# Minibinder design against a bacterial cyclic-phosphate processing Receiver domain-containing protein

Target sequence: MKKIVRSLLIRLGLADLSADREPIDVFVLDDDEVRHRWFEKEFKKDNLEIVSNVEDAKKVLAEKRFDAIFLDHDLLPHHYESNDHDDFGRTGYAVAEWLAENEEVNRSASLIVHTRNADGGLHMVEKLRGSGRQAEYVPFPMLHLKVRSYWKK

Starting binder: MSKATRMVLEEQIEHVEELIEYFSEIDDEDDKESIEFNKRVLRKLLKELRKALADPDMDEEKLMKLMEKLKKQVFKDVAEFMAEMAKKNQ

Predicted starting complex, target first:
């Protein structure tokens, strides 16, 4: 295949670059087991860490640097906290807000908000971008078009 | 159409438009035929994406199905082009 035609595929996100690039550190906040398996398959040659709740997300993000951070908005309502009905305090928005307040934490990471909750996802992106971070909204069904070429040489 | 679906379509359209410009700026006689092929593929994608943006019934599910269809179309067009180039270079 000519290099210029391959360049088209790469730039459209259709070439699988994961085999040709160095492993990256990937963080995912998502509580859905089907989506977990998708991330595990897609990033099988990378260093993937998945958490299912806000508390674990803040702990891990404070302790480790990542190249890519994926944030869902809607998380299951409970595992360890059942007393508070403040949905934003238990959604991925709380992590976006915390990152915006803690400017040094994972400052250089590529942030993708992959939730299917469009209003929540756009609020998260606005919050993250307002703090000067690189963030974009890519709902989960569209991720396969973006992630395969997102981290190119 | 939801706000999120519109935003995704608009970002995809902008990306394709930038790629058409990118390949239009390459001046390489040896790659001229392949550059024109790339631009032809991109223009097909742009047409379909603009049609989707104009569709009042477009939603996330239909957009996902469209994007999978367009992906398959790109791979098919590339395979056909590579076969044509192989015949010319024999």
């Amino acid at each position: 295949m000519k290099k210029i035609v391959r360049s088209l595929l790469i730039r459209l996100g259709l070439a699988d670059l994961s085999a040709d690039r160095e492993p990256i550190d990937v963080f995912v906040l998502d509580d859905d087991e089907v989506r977990h398996r998708w991330f595990e398959k897609e990033f099988k040659k990378d260093n993937l860490e998945i958490v299912s709740n806000v508390e674990d997300a803040k702990k891990v993000l404070a302790e480790k640097r990542f190249d890519a951070i994926f944030l869902d908005h809607d998380l299951l309502p409970h595992h360890y906290e059942s007393n508070d009905h403040d949905d934003f305090g238990r959604t991925g928005y709380a992590v976006a807000e915390w990152l915006a307040e803690n400017e040094e934490v994972n400052r250089s990471a590529s942030l993708i908000v992959h939730t299917r909750n469009a209003d929540g996802g756009l609020h998260m992106v606005e919050k993250l971008r307002g703090s000067g971070r690189q963030a974009e909204y890519v709902p989960f069904p569209m991720l396969h078009l973006k992630v395969r070429s997102y981290w190119k040489k | 159409m939801s706000k999120a679906t519109r935003m995704v379509l608009e970002e995809q359209i902008e990306h394709v438009e930038e790629l058409i410009e990118y390949f239009s700026e390459i001046d390489d006689e040896d790659d001229k035929e392949s550059i024109e092929f790339n631009k032809r593929v991109l223009r097909k994608l742009l047409k379909e994406l603009r049609k989707a943006l104009a569709d009042p019934d477009m939603d996330e599910e239909k957009l996902m199905k469209l994007m999978e269809k367009l992906k398959k179309q790109v791979f098919k067009d590339v395979a056909e082009f590579m076969a044509e180039m192989a015949k010319k270079n024999q």

All structures and binding effects described here came from computation rather than experiment.

## 1. F37P/E60V/L63D

Binder F37 touched target V5, E60 formed a salt bridge with target R116 and touched P141, and L63 had no steady partner. The mutant was predicted to be very harmful, and no reliable complex emerged. Proline may have disrupted helix 2, while valine could not keep the salt bridge.

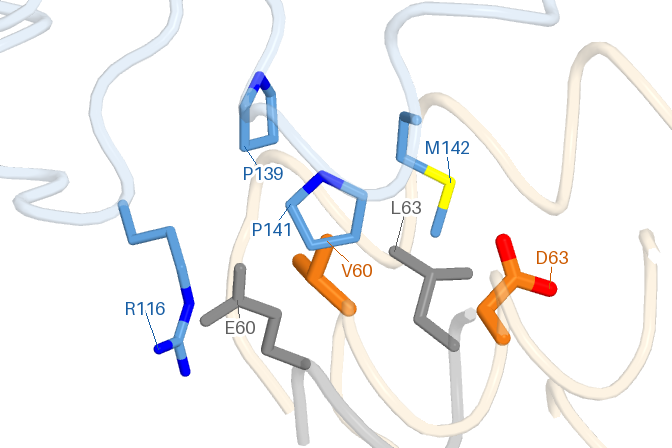
E60V and L63D near target R116, P141 and M142, with old side chains gray, new ones orange and target residues blue. In every panel, a dashed line is a polar contact in that particular model; some don't hold up in repeat predictions, and the text doesn't count them.

## 2. M7W/I26Y/N38A

Binder M7 lay against target L122 and Y137, I26 grazed target I4, and N38 touched target L8 and hydrogen-bonded to the I4 backbone. These substitutions were predicted to be harmless but were not kept. W7 contacted target L122 and R129, Y26 reached I4, and A38 still touched L8. New contacts around target I4 may have offset the lost hydrogen bond.

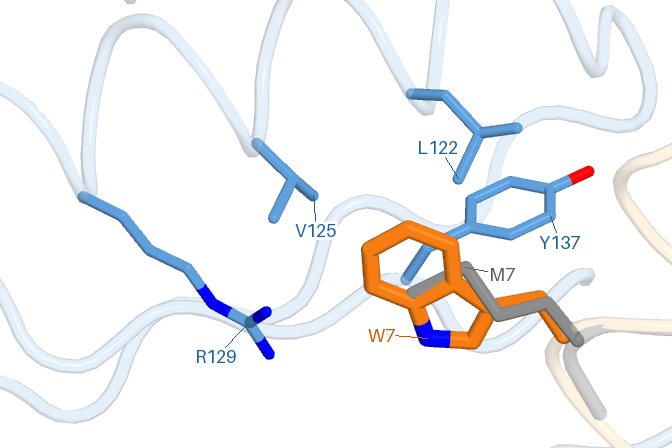
M7W beside target L122, R129 and Y137.

## 3. V8A/N38A/V74I

Binder V8 touched target P139 and M142, N38 met target I4 and L8, and V74 touched target L14. This mutant too was predicted to be harmless, leaving the baseline unchanged. A8 and I74 kept their partners, while A38 retained only target L8. The backbone hydrogen bond again appeared dispensable.

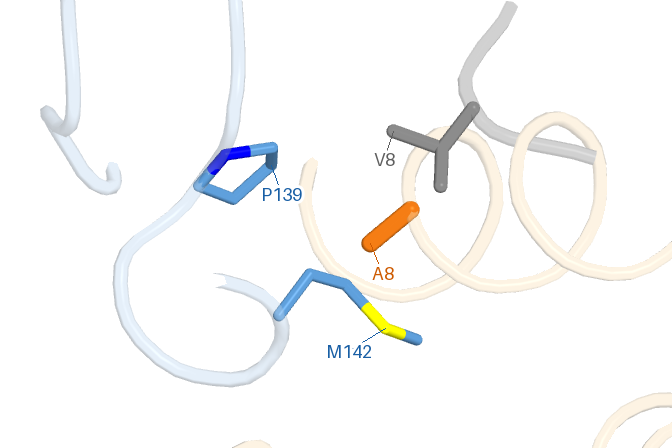
V8A beside target P139 and M142.

## 4. M7Y/L19N/M67V

Binder M7 contacted target L122 and Y137, L19 target R11 and L12, and M67 target M142 and L145. The combination was predicted to be helpful and became the baseline. Y7 kept both partners and hydrogen-bonded to target R129. N19 hydrogen-bonded to target R11 as binder Y22 ceased to, V67 retained target M142, and binder K71 gained a hydrogen bond to target H144. Offering polar groups to the arginines may have helped, though no substitution was tested alone.

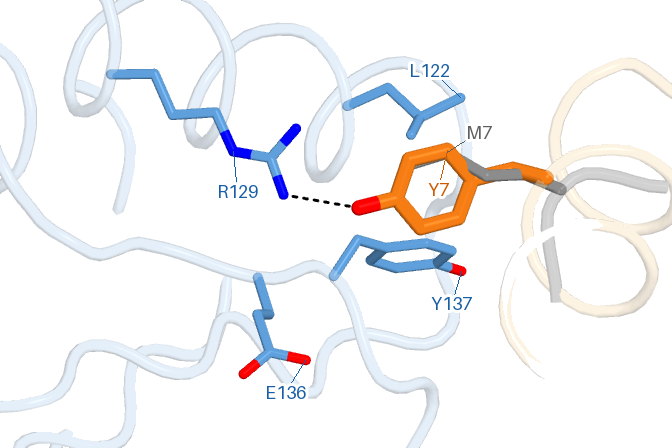
M7Y among target L122, R129 and Y137.

## 5. D31N/E60D/K71R

Binder D31 touched target I4, E60 paired with target R116, and K71 lay against target L14 while hydrogen-bonding to H144. Though conservative, the substitutions were predicted to be harmful. Most of these contacts survived, but R71 lacked the hydrogen bond. That loss, or removing a negative charge near target K2, may have contributed.

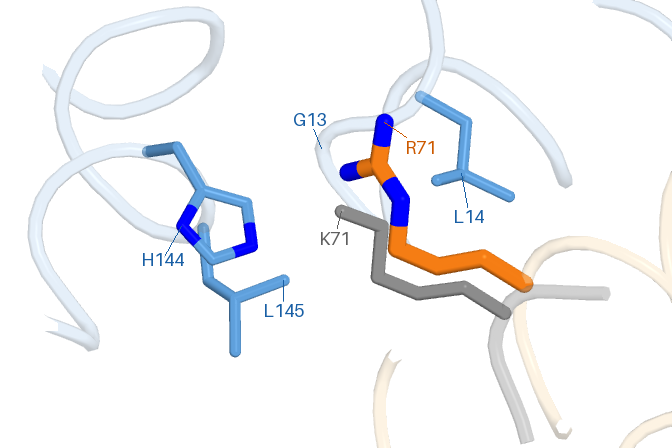
K71R near target L14, H144 and L145.

## 6. Y22A/L42F/E60D

Binder Y22 rested against target R11, L42 against target L8, and E60 paired with target R116. Predicted to be very harmful, the mutant had no dependable binding mode. E60D had allowed one in mutant 5, so suspicion fell on losing the ring beside target R11 or crowding L8.

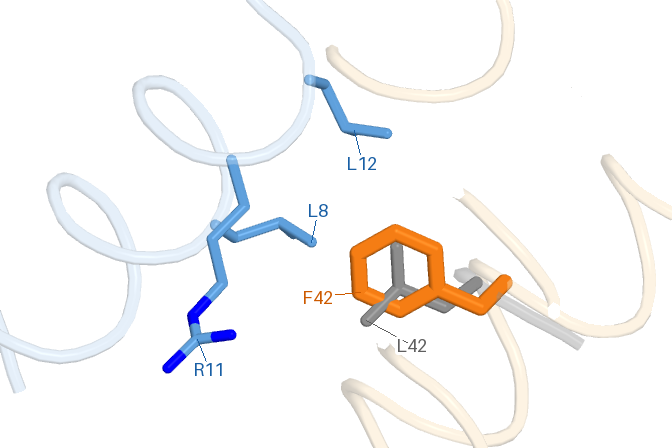
L42F beside target L8, R11 and L12.

## 7. F23V/F37I

Binder F23 spanned target I4, S7, L8 and R11, while F37 touched target V5. Replacing both rings was predicted to be very harmful, and the binder could not be placed reliably. Valine was probably too small to cover that helix face, and both β-branched replacements are less suited to helices.

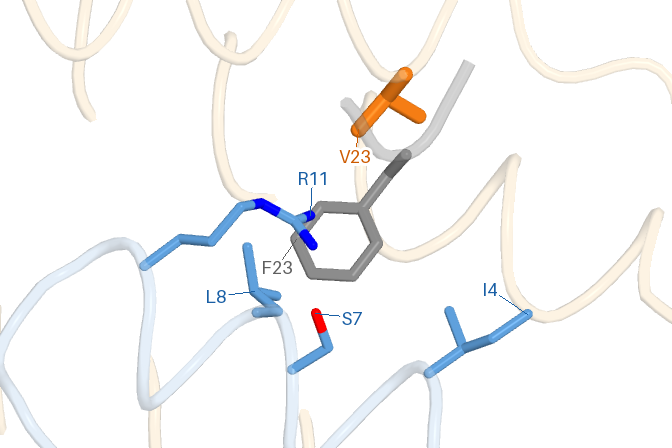
F23V facing target I4, S7, L8 and R11.

## 8. F23L/L42Q

Binder F23 and L42 both contacted target L8, with F23 also covering its neighbors. This pair was predicted to be very harmful, leaving no credible complex. A smaller side chain and a polar amide probably made a poorer hydrophobic seat for target L8.

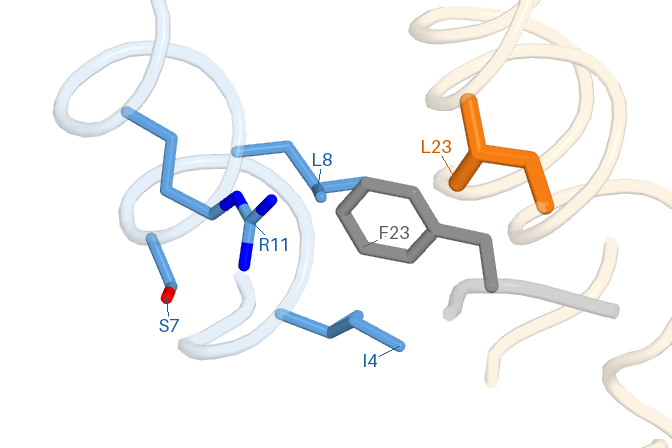
F23L facing target I4, S7, L8 and R11.

## 9. K3Y/S34A

Binder K3 touched target L122, and S34 brushed target K2, I4 and V5. The mutant was predicted to be harmful. Y3 still met target L122 and A34 remained peripheral, while binder K71 lost its hydrogen bond to target H144. The local contacts offered no clear explanation.

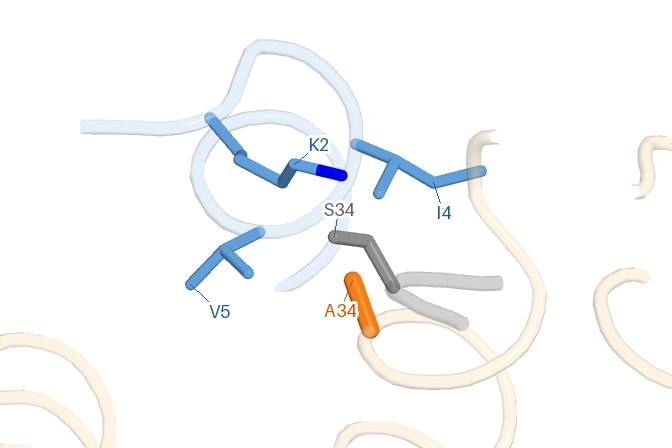
S34A near target K2, I4 and V5.

## 10. Y7E/D31N

Binder Y7 contacted target L122, Y137 and R129, and D31 touched target I4. Together the substitutions were predicted to be very harmful, with no trustworthy placement. D31N had permitted a complex in mutant 5, making Y7E the likelier cause. Glutamate would cover the hydrophobic patch poorly and might be repelled by target E136.

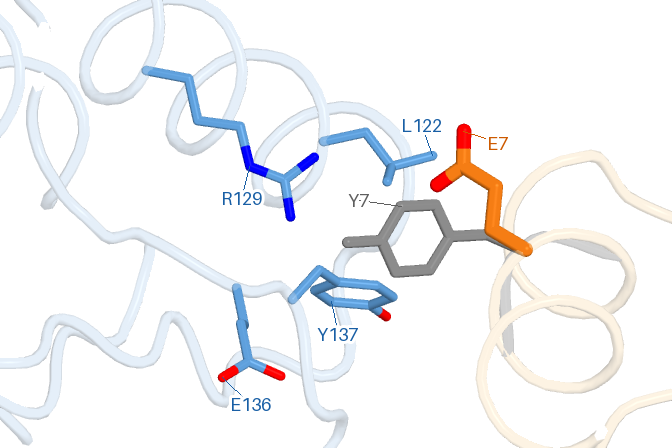
Y7E, laid onto the baseline's pose, near target L122, R129, E136 and Y137.

## 11. F37I/N38Y

Binder F37 touched target V5, and N38 met target L8 and the I4 backbone. The change was predicted to be harmful. The binder shifted, with I37 touching target I4 and Y38 covering I4, S7 and L8, while binder F23 lost target I4. Tyrosine may have been too bulky here. That F37I allowed a complex also pointed to F23V as the larger problem in mutant 7.

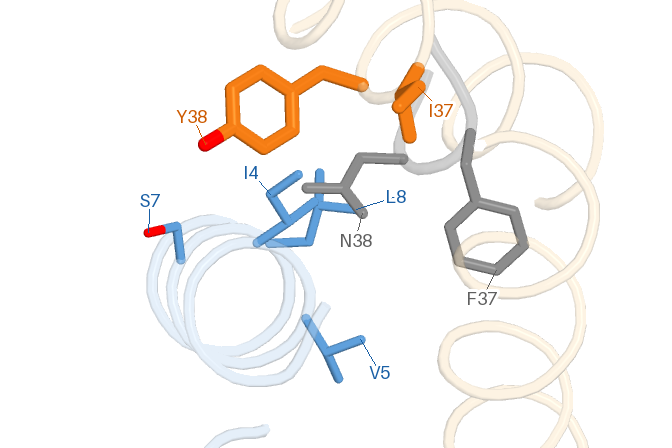
N38Y and F37I beside target I4, V5, S7 and L8.

## 12. N19Y/F81I

Binder N19 hydrogen-bonded to target R11, and F81 lay against target V5. The prediction for this pair was very harmful, and no convincing complex formed. Tyrosine may have crowded target R11 where leucine and asparagine had fitted, or isoleucine may have left V5 exposed.

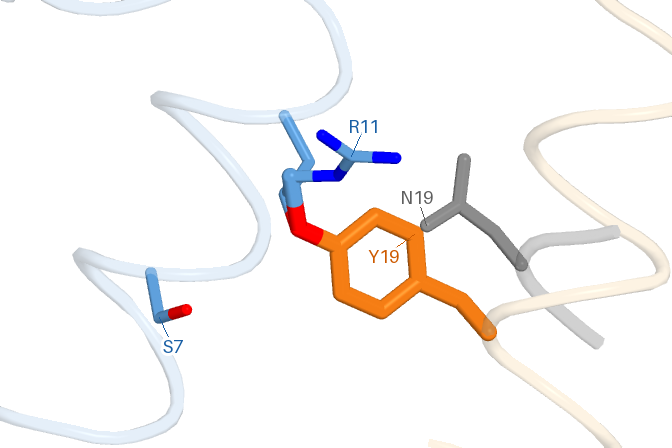
N19Y near target S7 and R11.

## 13. F23M/D31T

Binder F23 covered target I4, S7, L8 and R11, and D31 touched target I4. These substitutions were predicted to be harmful. M23 retained only target L8, and T31 merely grazed target M1. As with valine and leucine, methionine seemed unable to replace the broad aromatic ring, although D31T may have shared the blame.

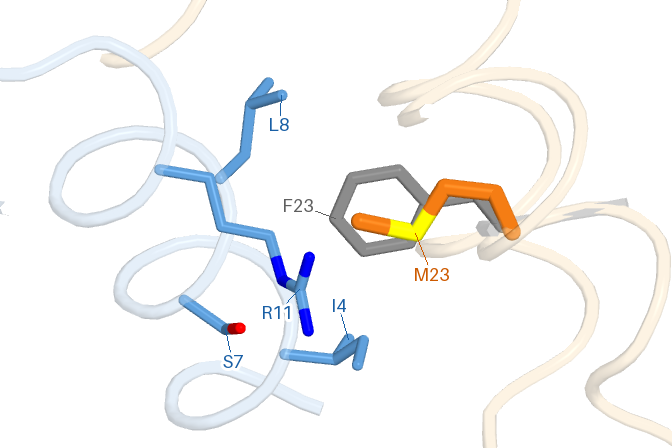
F23M facing target I4, S7, L8 and R11.

## 14. V8A/N38I

Binder V8 touched target P139 and M142, while N38 contacted target L8 and hydrogen-bonded to the I4 backbone. The mutant was predicted to be very helpful and became the baseline. A8 kept target M142, I38 nestled against target I4 and L8, and binder I35 gained contact with target I4. Isoleucine plausibly filled this hydrophobic site better than alanine, asparagine or tyrosine. V8A had been part of harmless mutant 3, which suggested, without proving, that N38I mattered more.

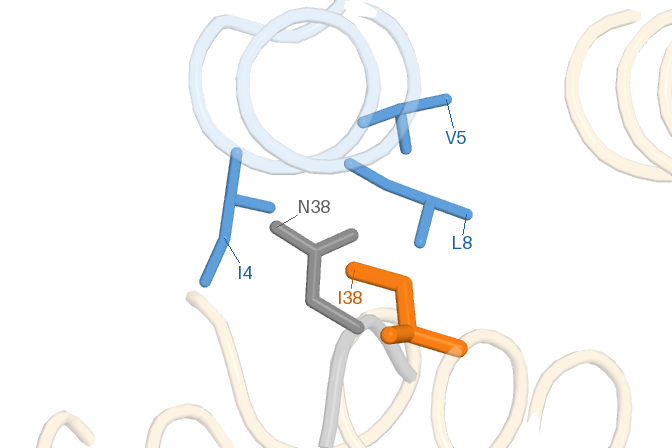
N38I beside target I4, V5 and L8.

## 15. A8K/L42F

Binder A8 touched target M142, and L42 touched target L8. Enlarging both was predicted to be very harmful, and the binding mode became uncertain. A long, charged lysine probably suited the M142 surface poorly, but L42F, also present in mutant 6, could have been responsible.

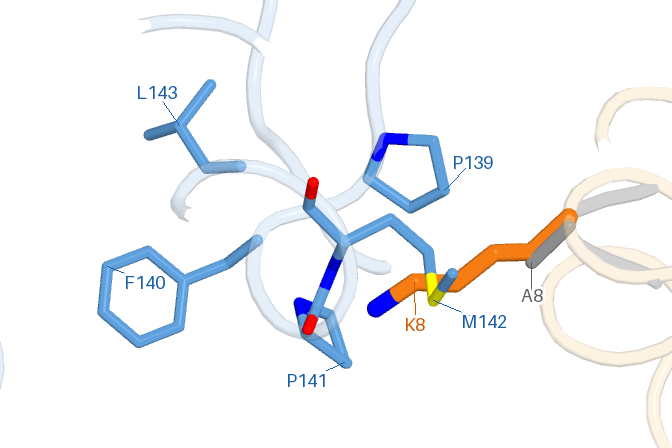
A8K, laid onto the baseline's pose, near target P139, P141 and M142.

## 16. Q12L/D31E

Binder Q12 touched target M142, while D31 touched target I4 and formed a salt bridge with K2. This mutant was predicted to be harmful. Binder L12 reached target M142 and L145, and E31 kept both partners, although binder V67 lost target M142. These contacts did not readily explain the decline.

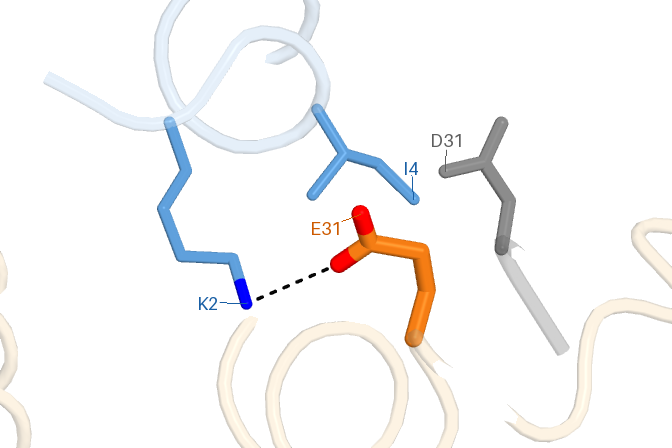
D31E beside target K2 and I4.

## 17. M64E/V67L

Binder M64 lay against target P141, and V67 against target M142. The substitutions were predicted to be very harmful. E64 still touched target P141, but L67 scarcely reached M142. Placing a charge against a nonpolar surface and loosening the neighboring contact may both have been costly.

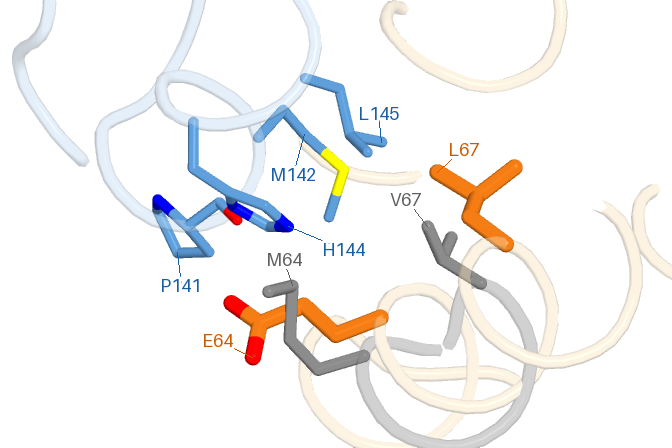
V67L and M64E near target P141, M142, H144 and L145.

## The resulting design

Mutant 14 was the best overall, carrying M7Y/V8A/L19N/N38I/M67V. It had a confidently modelled interface and was predicted to be far better than the starting binder.

Final binder: MSKATRYALEEQIEHVEENIEYFSEIDDEDDKESIEFIKRVLRKLLKELRKALADPDMDEEKLMKLVEKLKKQVFKDVAEFMAEMAKKNQ

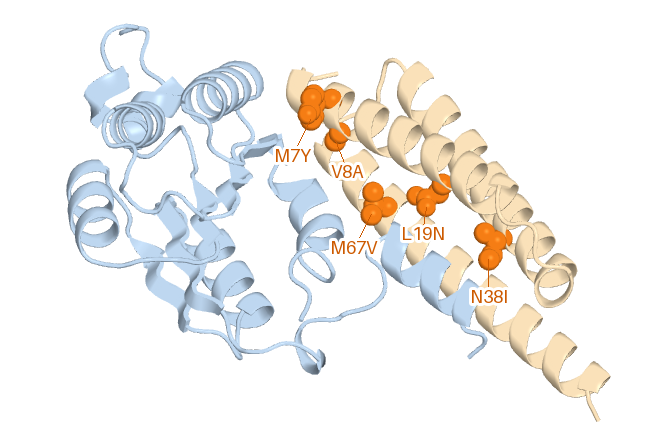
The final complex, with the target pale blue, the binder pale orange and side chains that differ from the start as orange spheres.

## What the predictions favored

The predictions favored a close hydrophobic fit around the target's N-terminal helix. Binder F23, I38 and L42 surrounded target L8, with F23 and I38 also covering I4. Binder V78 and F81 met target V5, and V74 and F75 met target L14. Beside target R11, the preferred arrangement was binder Y22's ring and a hydrogen bond from N19.

Elsewhere, target L122 and Y137 suited a large, uncharged side chain at binder position 7, with tyrosine in the best design. Target P141 and M142 suited nonpolar binder M64, A8 and V67. Binder D31 and E60 supplied negative charges for target K2 and R116.

Since substitutions came in groups, the warnings were inferences. The predictions disfavored replacing binder F23 or L42, placing bulky rings at binder positions 19 or 38, and introducing charges at 7, 8 or 64.